# Antibody substitutions against a TusE/DsrC/DsvC family sulfur relay protein

Target, from Gammaproteobacteria: MTTTLTLEQRKNLVDWMADRSVDTNIDSQERTYRKQVLDDLGETHLREMAVKEGIVLTNEHLGVIECLRDYFLEFGDAEKGRDLEDMLNEVFAGHGGRKYLWHLFPSGPVTQGMRIAGLPVPPHTGDKGFGTVR

Starting Fv, numbered sequentially along each chain: VH: QVQLQQPGTELVNPGASLKMSCKTSGYTFTTKSMHWVKQTPGQGLEWIGAILPKEDKTSYSQKFKGKATLTTDTSSSTAYMQLSSLTSEDSAVYYCARQNQTYFDYWGQGTSVTVSS VL: QIVLTQSPSSLAVSVGEKVTLSCKSSQSLFFMVMNQNSLAWYQQKSGRSPKLLLHWASTRDSGVPDRFTGSGSGTDFTLTISSVKAEDLAVYYCQQNFKRPPTFGGGTKLEIK

Predicted starting complex, target first:
């Protein structure tokens, strides 16, 4: 099982960010600390959160989760869930973009992906399926 | 292949405005940001600003806010930079450059601007 | 803004010599997503536009001869020309676009004796 994005997907993420003038917002020490915190959650956390979301994790799910974690570690908190949705659609365009992502995450790739990743869901996220439980 | 075409020289009067072009070919114009860079004779390279045509999103160096205005015409795959209120300090070579990831992979041949005194 | 300091400002060497050009950044240029440093090197010959030589600090652009190598990480970067040719007469610039505004070093002028 691998959580590593392909080189093409990493380039797509960088292209998306660089073309939109999105700068890194955290220093290298804070990034390293954040990475250690996420690494310490471990595979057990990912599996537990996936059960809560009703998802059987595959390597494809883990790729999306890694993309969300990489965004967070490099650029910090997204201001809007729409920004993350647009970013994921571009990074995963080669697999079908939105259709592919919503197939993997039926209640919303940003909302479910961020919760499984152990990251805060941004305000104004279009994924509204969580209001009754959260 | 990828080409960025700029006019070679422009001779302009002080106080005038100048709009210069960067005509592109060989790639999908709207998908990559276009950057503009000033080079003063005998000096280094200085970033002016960028435009992402797909979103019509601009950003400018603080020094060039109010001096430079970036636009595009997507039907002709052309980026434009307008310089206002020209002075002799604006005499320079101006490049357009395409961004790929975080680096500029293709450059125009440059427009040499001379503001007459 | 991120300041790039290049040294030396100029140098002259004979054909066949090895040269090493320095670029130092006021902040780290390391992109965790790429596990690489966001530094580019450009060559500019007299009367010409800049030409991309290296990106991601050490990756040669297509068609760039392997005598050009890049190294370094974080804040300290080096461009090495292992055996200089007459055609390498140029000014060499480093550039970061890790954070906007993108910035360039002051350049190193390479002359051939």
């Amino acid at each position: 099982m691998t959580t590593t994005l392909t080189l093409e997907q990493r380039k797509n993420l960088v292209d998306w960010m660089a073309d939109r003038s999105v700068d890194t917002n955290i220093d290298s020490q804070e990034r390293t600390y954040r990475k250690q915190v996420l690494d310490d959650l471990g595979e057990t956390h990912l599996r537990e959160m996936a059960v809560k979301e009703g998802i059987v994790l595959t390597n494809e799910h883990l790729g999306v989760i890694e993309c969300l974690r990489d965004y967070f570690l490099e650029f910090g908190d997204a201001e809007k869930g729409r920004d993350l949705e647009d970013m994921l659609n571009e990074v995963f365009a080669g697999h079908g973009g939105r259709k592919y992502l919503w197939h993997l995450f039926p209640s919303g790739p940003v909302t479910q992906g961020m919760r499984i990743a152990g990251l805060p869901v941004p305000p104004h996220t279009g994924d509204k399926g969580f209001g009754t439980v959260r | 292949q990828v080409q960025l075409q700029q006019p070679g020289t422009e001779l302009v009067n002080p106080g005038a405005s100048l709009k210069m072009s960067c005509k592109t070919s060989g790639y999908t114009f709207t998908t990559k940001s276009m950057h503009w860079v000033k080079q003063t004779p005998g000096q280094g390279l200085e970033w002016i600003g960028a435009i992402l045509p797909k979103e019509d999103k601009t950003s400018y160096s603080q020094k060039f806010k109010g001096k430079a205005t970036l636009t595009t015409d997507t039907s002709s795959s052309t980026a434009y930079m307008q310089l206002s209120s020209l002075t002799s300090e604006d005499s320079a070579v101006y490049y357009c450059a395409r961004q790929n990831q975080t680096y500029f992979d293709y450059w125009g041949q440059g427009t040499s601007v001379t503001v007459s005194s | 803004q991120i300041v790039l300091t290049q040294s030396p400002s100029s140098l002259a060497v004979s054909v066949g010599e090895k040269v090493t050009l320095s670029c130092k950044s006021s902040q780290s240029l390391f992109f965790m997503v790429m596990n690489q440093n966001s530094l580019a090197w450009y060559q500019q010959k007299s009367g010409r536009s800049p030409k991309l030589l290296l990106h991601w600090a050490s990756t040669r652009d297509s068609g760039v001869p392997d005598r050009f190598t890049g190294s370094g990480s974080g804040t300290d970067f080096t461009l090495t020309i292992s055996s200089v040719k007459a055609e390498d007469l140029a000014v060499y610039y480093c550039q970061q676009n890790f954070k906007r505004p993108p910035t360039f070093g002051g350049g190193t002028k390479l002359e051939i004796k």

The structures and binding effects described here may be plausible, but all are computed, not measured.

## Light-chain V33→I and N35→D

In CDR-L1, V33 packs against target R10, L13, V14, D70 and E74, with backbone hydrogen bonds to R10 and E74. N35 has no stable contact. The pair is predicted to be helpful and becomes the template. I33 gains F75 but loses V14 and the R10 hydrogen bond, while D35 makes no lasting contact. The longer side chain may suit this largely nonpolar patch, though neither substitution is isolated.

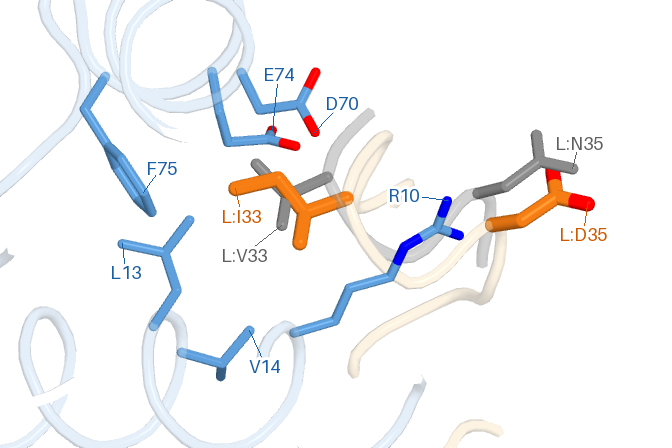
Light-chain V33→I and N35→D near target R10, L13, V14, D70, E74 and F75, with old side chains gray, new ones orange and target residues blue. Throughout, dashed lines are the polar contacts of just the one model drawn; some don't hold up in repeat predictions, and the text doesn't count them.

## Heavy-chain K32→R and K57→F, light-chain K99→R

K32 (CDR-H1) forms a salt bridge with target D15, K57 (CDR-H2) hydrogen-bonds to the target R20 backbone, and K99 (CDR-L3) rests on target T24. This design is expected to be a weaker binder, so the template stays. R32 keeps the bridge and F57 packs on R20. R99 pairs with target E74 but approaches target R31, where repulsion may offset the gain.

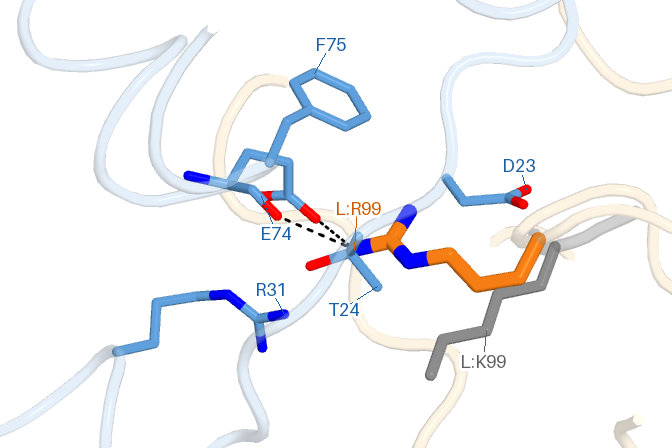
Light-chain K99→R beside target T24, R31 and E74.

## Heavy-chain K32→H, light-chain F31→Y and M34→V

K32 pairs with target D15. In CDR-L1, F31 lies against target E74 and F75, and M34 against R10, K11 and V14. The combination is predicted to be harmful and is dropped. Y31 adds V14, and V34 trades V14 for L7. H32, shorter and mostly uncharged, loses the salt bridge, one plausible cost.

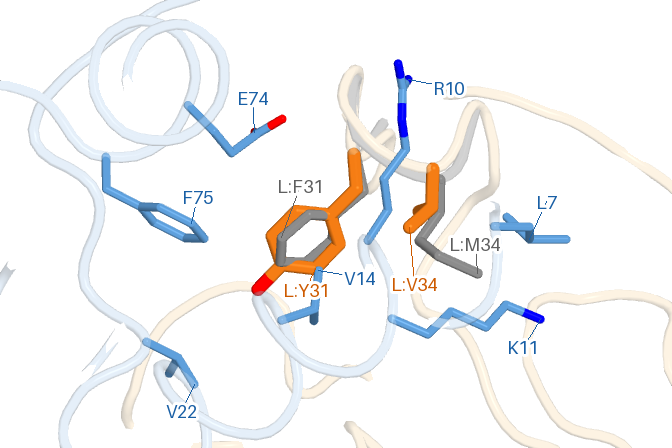
Light-chain M34→V and F31→Y near target L7, R10, K11, V14, E74 and F75.

## Heavy-chain T102→V, light-chain I33→V

T102 (CDR-H3) only grazes target V14 and A18, while I33 fills the patch around target L13. The substitutions are predicted to be harmless, without displacing the template. V102 stays peripheral, and V33 gives up F75 but regains the R10 hydrogen bond. Either branched residue seems to fit, so the earlier gain cannot simply be assigned to isoleucine.

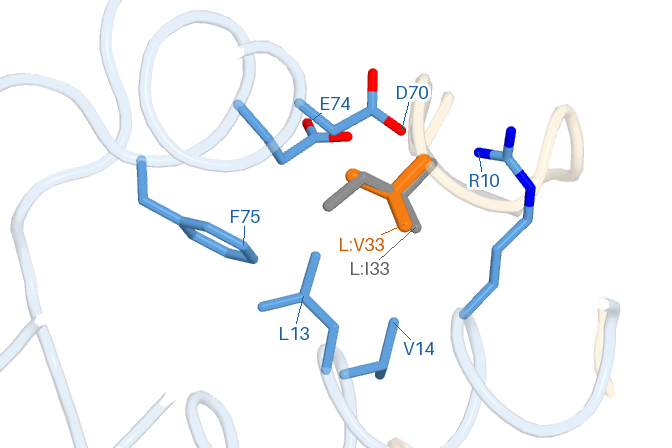
Light-chain I33→V among target R10, L13, D70, E74 and F75.

## Heavy-chain S59→T, light-chain W56→Q

S59 (CDR-H2) hydrogen-bonds to target S21, and W56 (CDR-L2) covers target V14. The pair is predicted to be severely damaging and is discarded. No reliable complex emerges, leaving no contacts to interpret. Glutamine may cover valine poorly, or threonine's extra methyl may crowd S21.

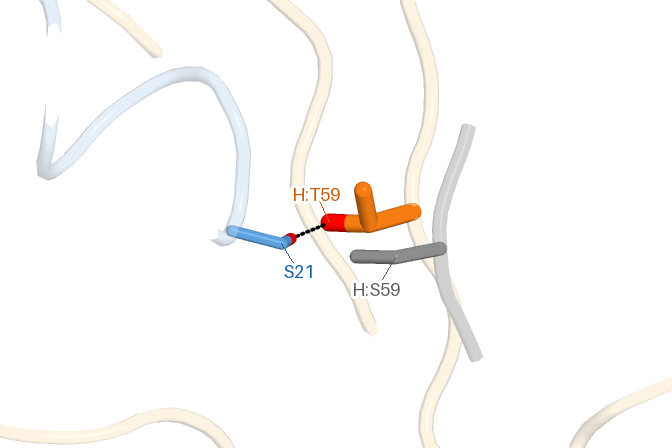
Heavy-chain S59→T with target S21.

## Heavy-chain S33→H, light-chain M34→Y and R100→Y

S33 (CDR-H1) hydrogen-bonds to target D19, and M34 lies on target R10, K11 and V14. R100 (CDR-L3) hydrogen-bonds to target A18, S21 and D23. A far weaker binder is expected, and the template stands. The binder's placement is uncertain, perhaps because the rings cannot fit where small or flexible side chains sat.

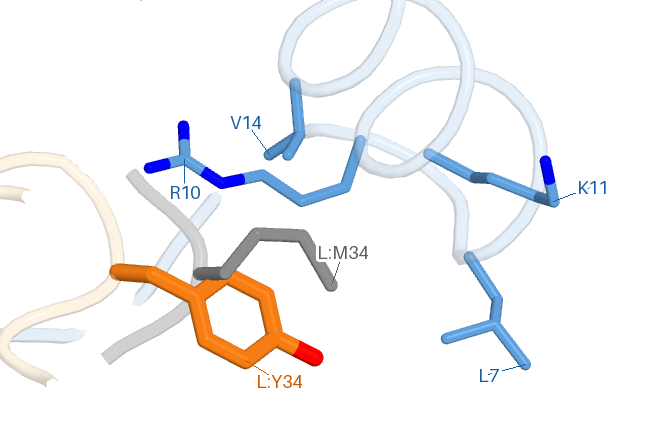
Light-chain M34→Y with target L7, R10, K11 and V14.

## Heavy-chain K57→Q, light-chain I33→E and R100→K

K57 bonds to the target R20 backbone, I33 sits against target L13, D70 and E74, and R100 holds target A18, S21 and D23. Predicted to be very harmful, this set is left behind. The antibody docks differently, with E33 pairing with target R98 and R134, Q57 bonding to target V121, and K100 hardly engaged. The original patch, nonpolar and edged with acids, probably disfavors glutamate.

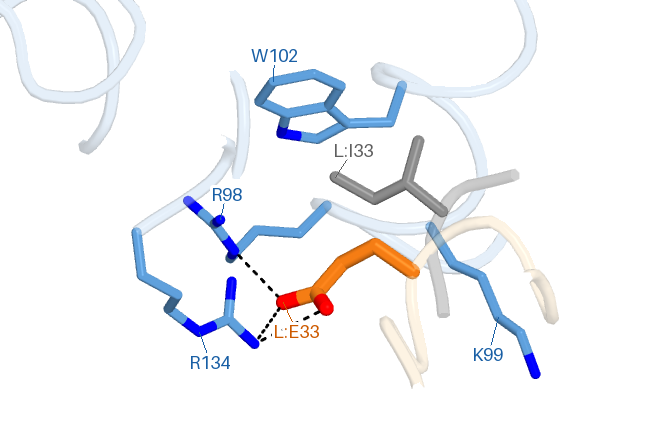
Light-chain I33→E near target R98, K99, W102 and R134, with the old binder overlaid on the new pose.

## Light-chain I33→L and R100→W

I33 packs on target R10, L13, D70, E74 and F75, while R100 hydrogen-bonds to target A18, S21 and D23. This design is expected to be a much weaker binder and is not kept. L33 loses only F75. W100 retains S21 packing and the backbone bond to D23, but loses the A18 and S21 hydrogen bonds. Arginine's reach and multiple donors may matter here, although leucine's shape could contribute.

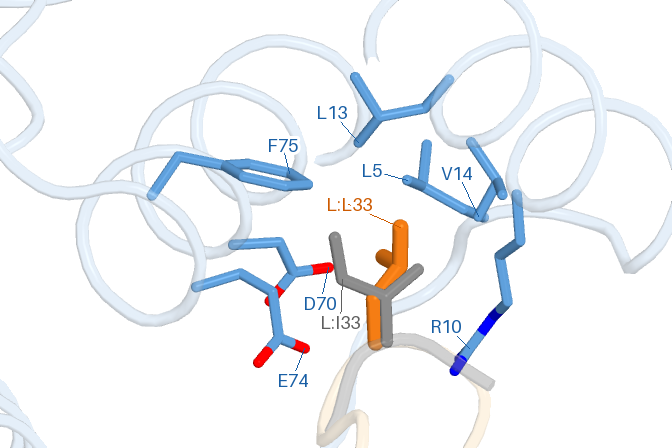
Light-chain I33→L among target R10, L13, D70, E74 and F75.

## Heavy-chain L52→N and K57→D, light-chain F31→W

L52 (CDR-H2) packs on target D19 and R20, K57 bonds to the R20 backbone, and F31 touches target E74 and F75. Together the substitutions are predicted to be highly damaging, and the template is unchanged. No dependable pose is found, so lost leucine packing, charge reversal and tryptophan's bulk all remain possible causes.

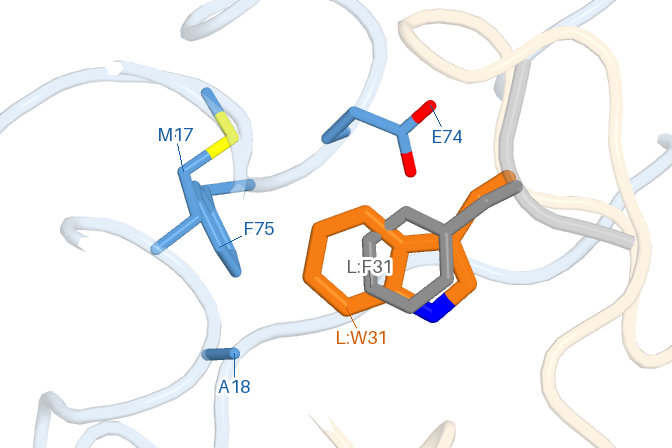
Light-chain F31→W with target M17, A18, E74 and F75.

## Heavy-chain K32→R, light-chain F31→H and F98→R

K32 bridges to target D15, F31 packs on target E74 and F75, and F98 (CDR-L3) rests on target T24. The design is predicted to be advantageous and becomes the template. R32 keeps its bridge, H31 merely brushes target V14, and R98 pairs with E74 despite nearby target R31. Light-chain I33 gains target M17, and heavy-chain Q101 gains V14. The smaller H31 may give R98 access to E74, but the contributions cannot be separated.

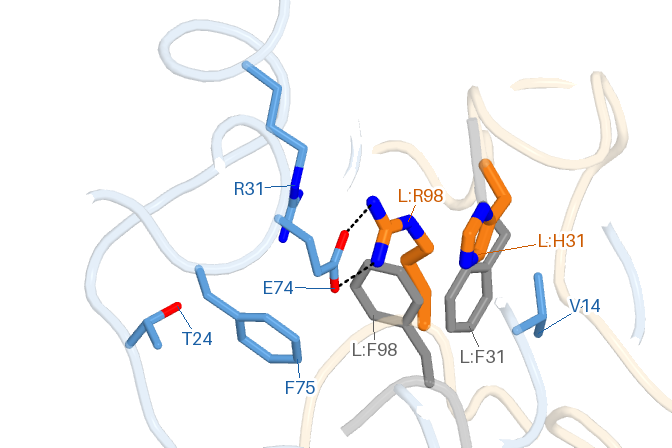
Light-chain F98→R and F31→H near target V14, T24, R31, E74 and F75.

## Heavy-chain T31→S, K57→F and Q99→L

T31 (CDR-H1) and K57 only skim target D19 and R20, respectively. Q99 (CDR-H3) packs on target A18 and hydrogen-bonds to its backbone and to D19. The set is predicted to be tolerated, with no gain, so the template stays. S31 remains marginal, F57 packs on target R20 and V22, and L99 keeps only the A18 packing. Either the lost bonds matter little or new packing compensates.

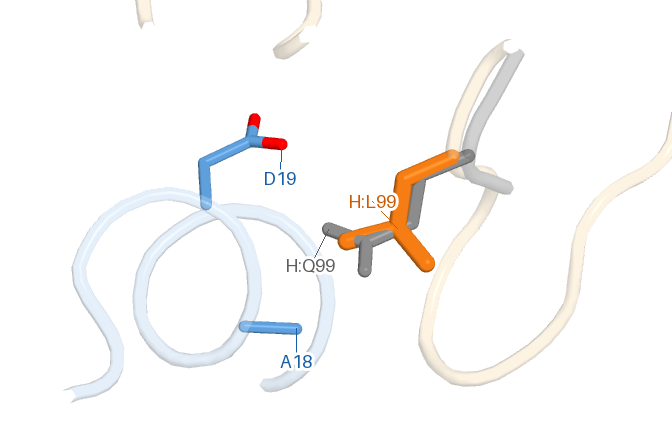
Heavy-chain Q99→L beside target A18 and D19.

## Heavy-chain K57→F and F104→L, light-chain K99→R

K57 and K99 lightly touch target R20 and T24, respectively, while F104 (CDR-H3) has no persistent contact. A weaker binder is expected, and it is set aside. F57 packs on R20 and L104 stays uninvolved. R99 bonds to the target I26 backbone but again nears target R31. Both designs with R99 lose ground, which suggests repulsion without isolating it.

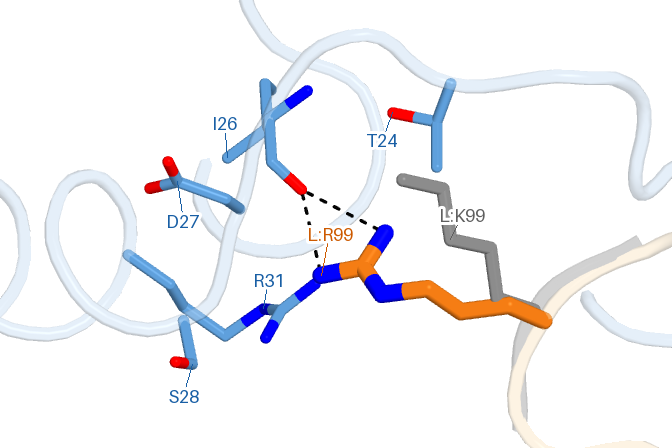
Light-chain K99→R near target T24, I26 and R31.

## Heavy-chain K57→F and N100→I, light-chain M32→S

K57 grazes target R20, N100 (CDR-H3) grazes target D15, and M32 (CDR-L1) packs on target R31 and K35. These substitutions are predicted to be harmless overall, and the template is retained. F57 covers target R20 and V22, I100 stays marginal, and S32 hydrogen-bonds to R31. Heavy-chain R32 adds a bridge to target D19. These gains may balance the lost methionine packing.

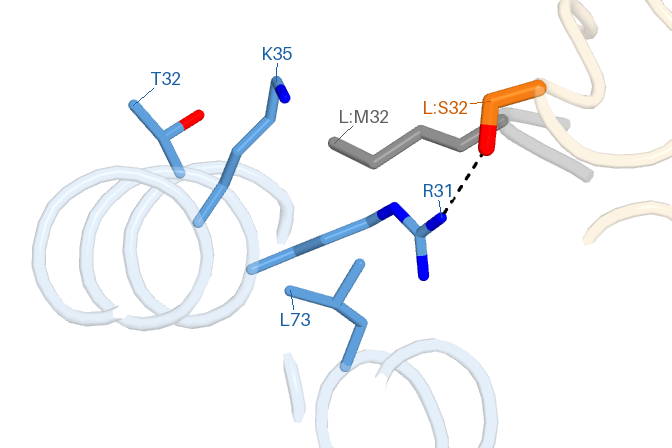
Light-chain M32→S near target R31, T32, K35 and L73.

## Heavy-chain Q99→Y, light-chain M34→V

Q99 hydrogen-bonds to target A18 and D19, and M34 packs on target R10, K11 and V14. The pair is predicted to be strongly damaging and is not adopted. V34 keeps the same partners, but Y99 moves onto target D15 and D19 and the pose shifts. Light-chain M32 loses its packing, and heavy-chain E55 nears the like-charged target D86. Tyrosine may be too bulky where leucine fits, though V34 also appears in an earlier weaker design.

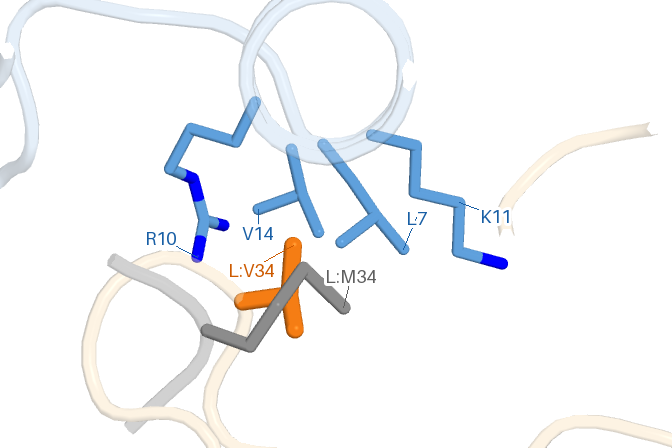
Light-chain M34→V beside target L7, R10, K11 and V14.

## The resulting design and what the target favors

The best design carries heavy-chain K32→R and light-chain F31→H, V33→I, N35→D and F98→R. It is expected to be a far stronger binder than the starting Fv, and its interface is modelled with confidence.

Final sequence: VH: QVQLQQPGTELVNPGASLKMSCKTSGYTFTTRSMHWVKQTPGQGLEWIGAILPKEDKTSYSQKFKGKATLTTDTSSSTAYMQLSSLTSEDSAVYYCARQNQTYFDYWGQGTSVTVSS VL: QIVLTQSPSSLAVSVGEKVTLSCKSSQSLFHMIMDQNSLAWYQQKSGRSPKLLLHWASTRDSGVPDRFTGSGSGTDFTLTISSVKAEDLAVYYCQQNRKRPPTFGGGTKLEIK

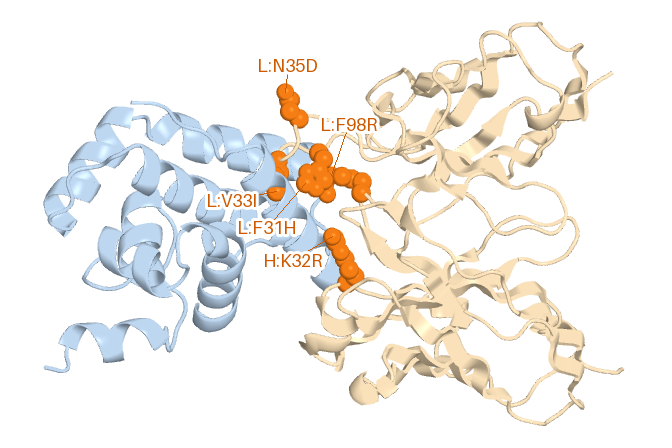
The final complex, with the target pale blue, the binder pale orange and side chains that differ from the start as orange spheres.

The predictions favor gripping the target helix that runs through R10 to R20. Its nonpolar surface around L13, V14 and M17 suits isoleucine or valine at light-chain 33, supported by light-chain M34 and W56. Target D15 suits lysine or arginine at heavy-chain 32. Further along, heavy-chain S33 hydrogen-bonds to target D19, while heavy-chain L52 and E55 meet target R20. Heavy-chain 99 accepts glutamine or leucine against target A18.

In CDR-L3, the best design pairs light-chain R98 with target E74 and keeps light-chain R100 against target A18 and S21. Every design replacing R100 is predicted to be much weaker.

The predictions argue against glutamate at light-chain 33, arginine at light-chain 99, valine at light-chain 34, and rings at heavy-chain 33 or 99. Each appears only alongside other substitutions, so these cautions are inferences.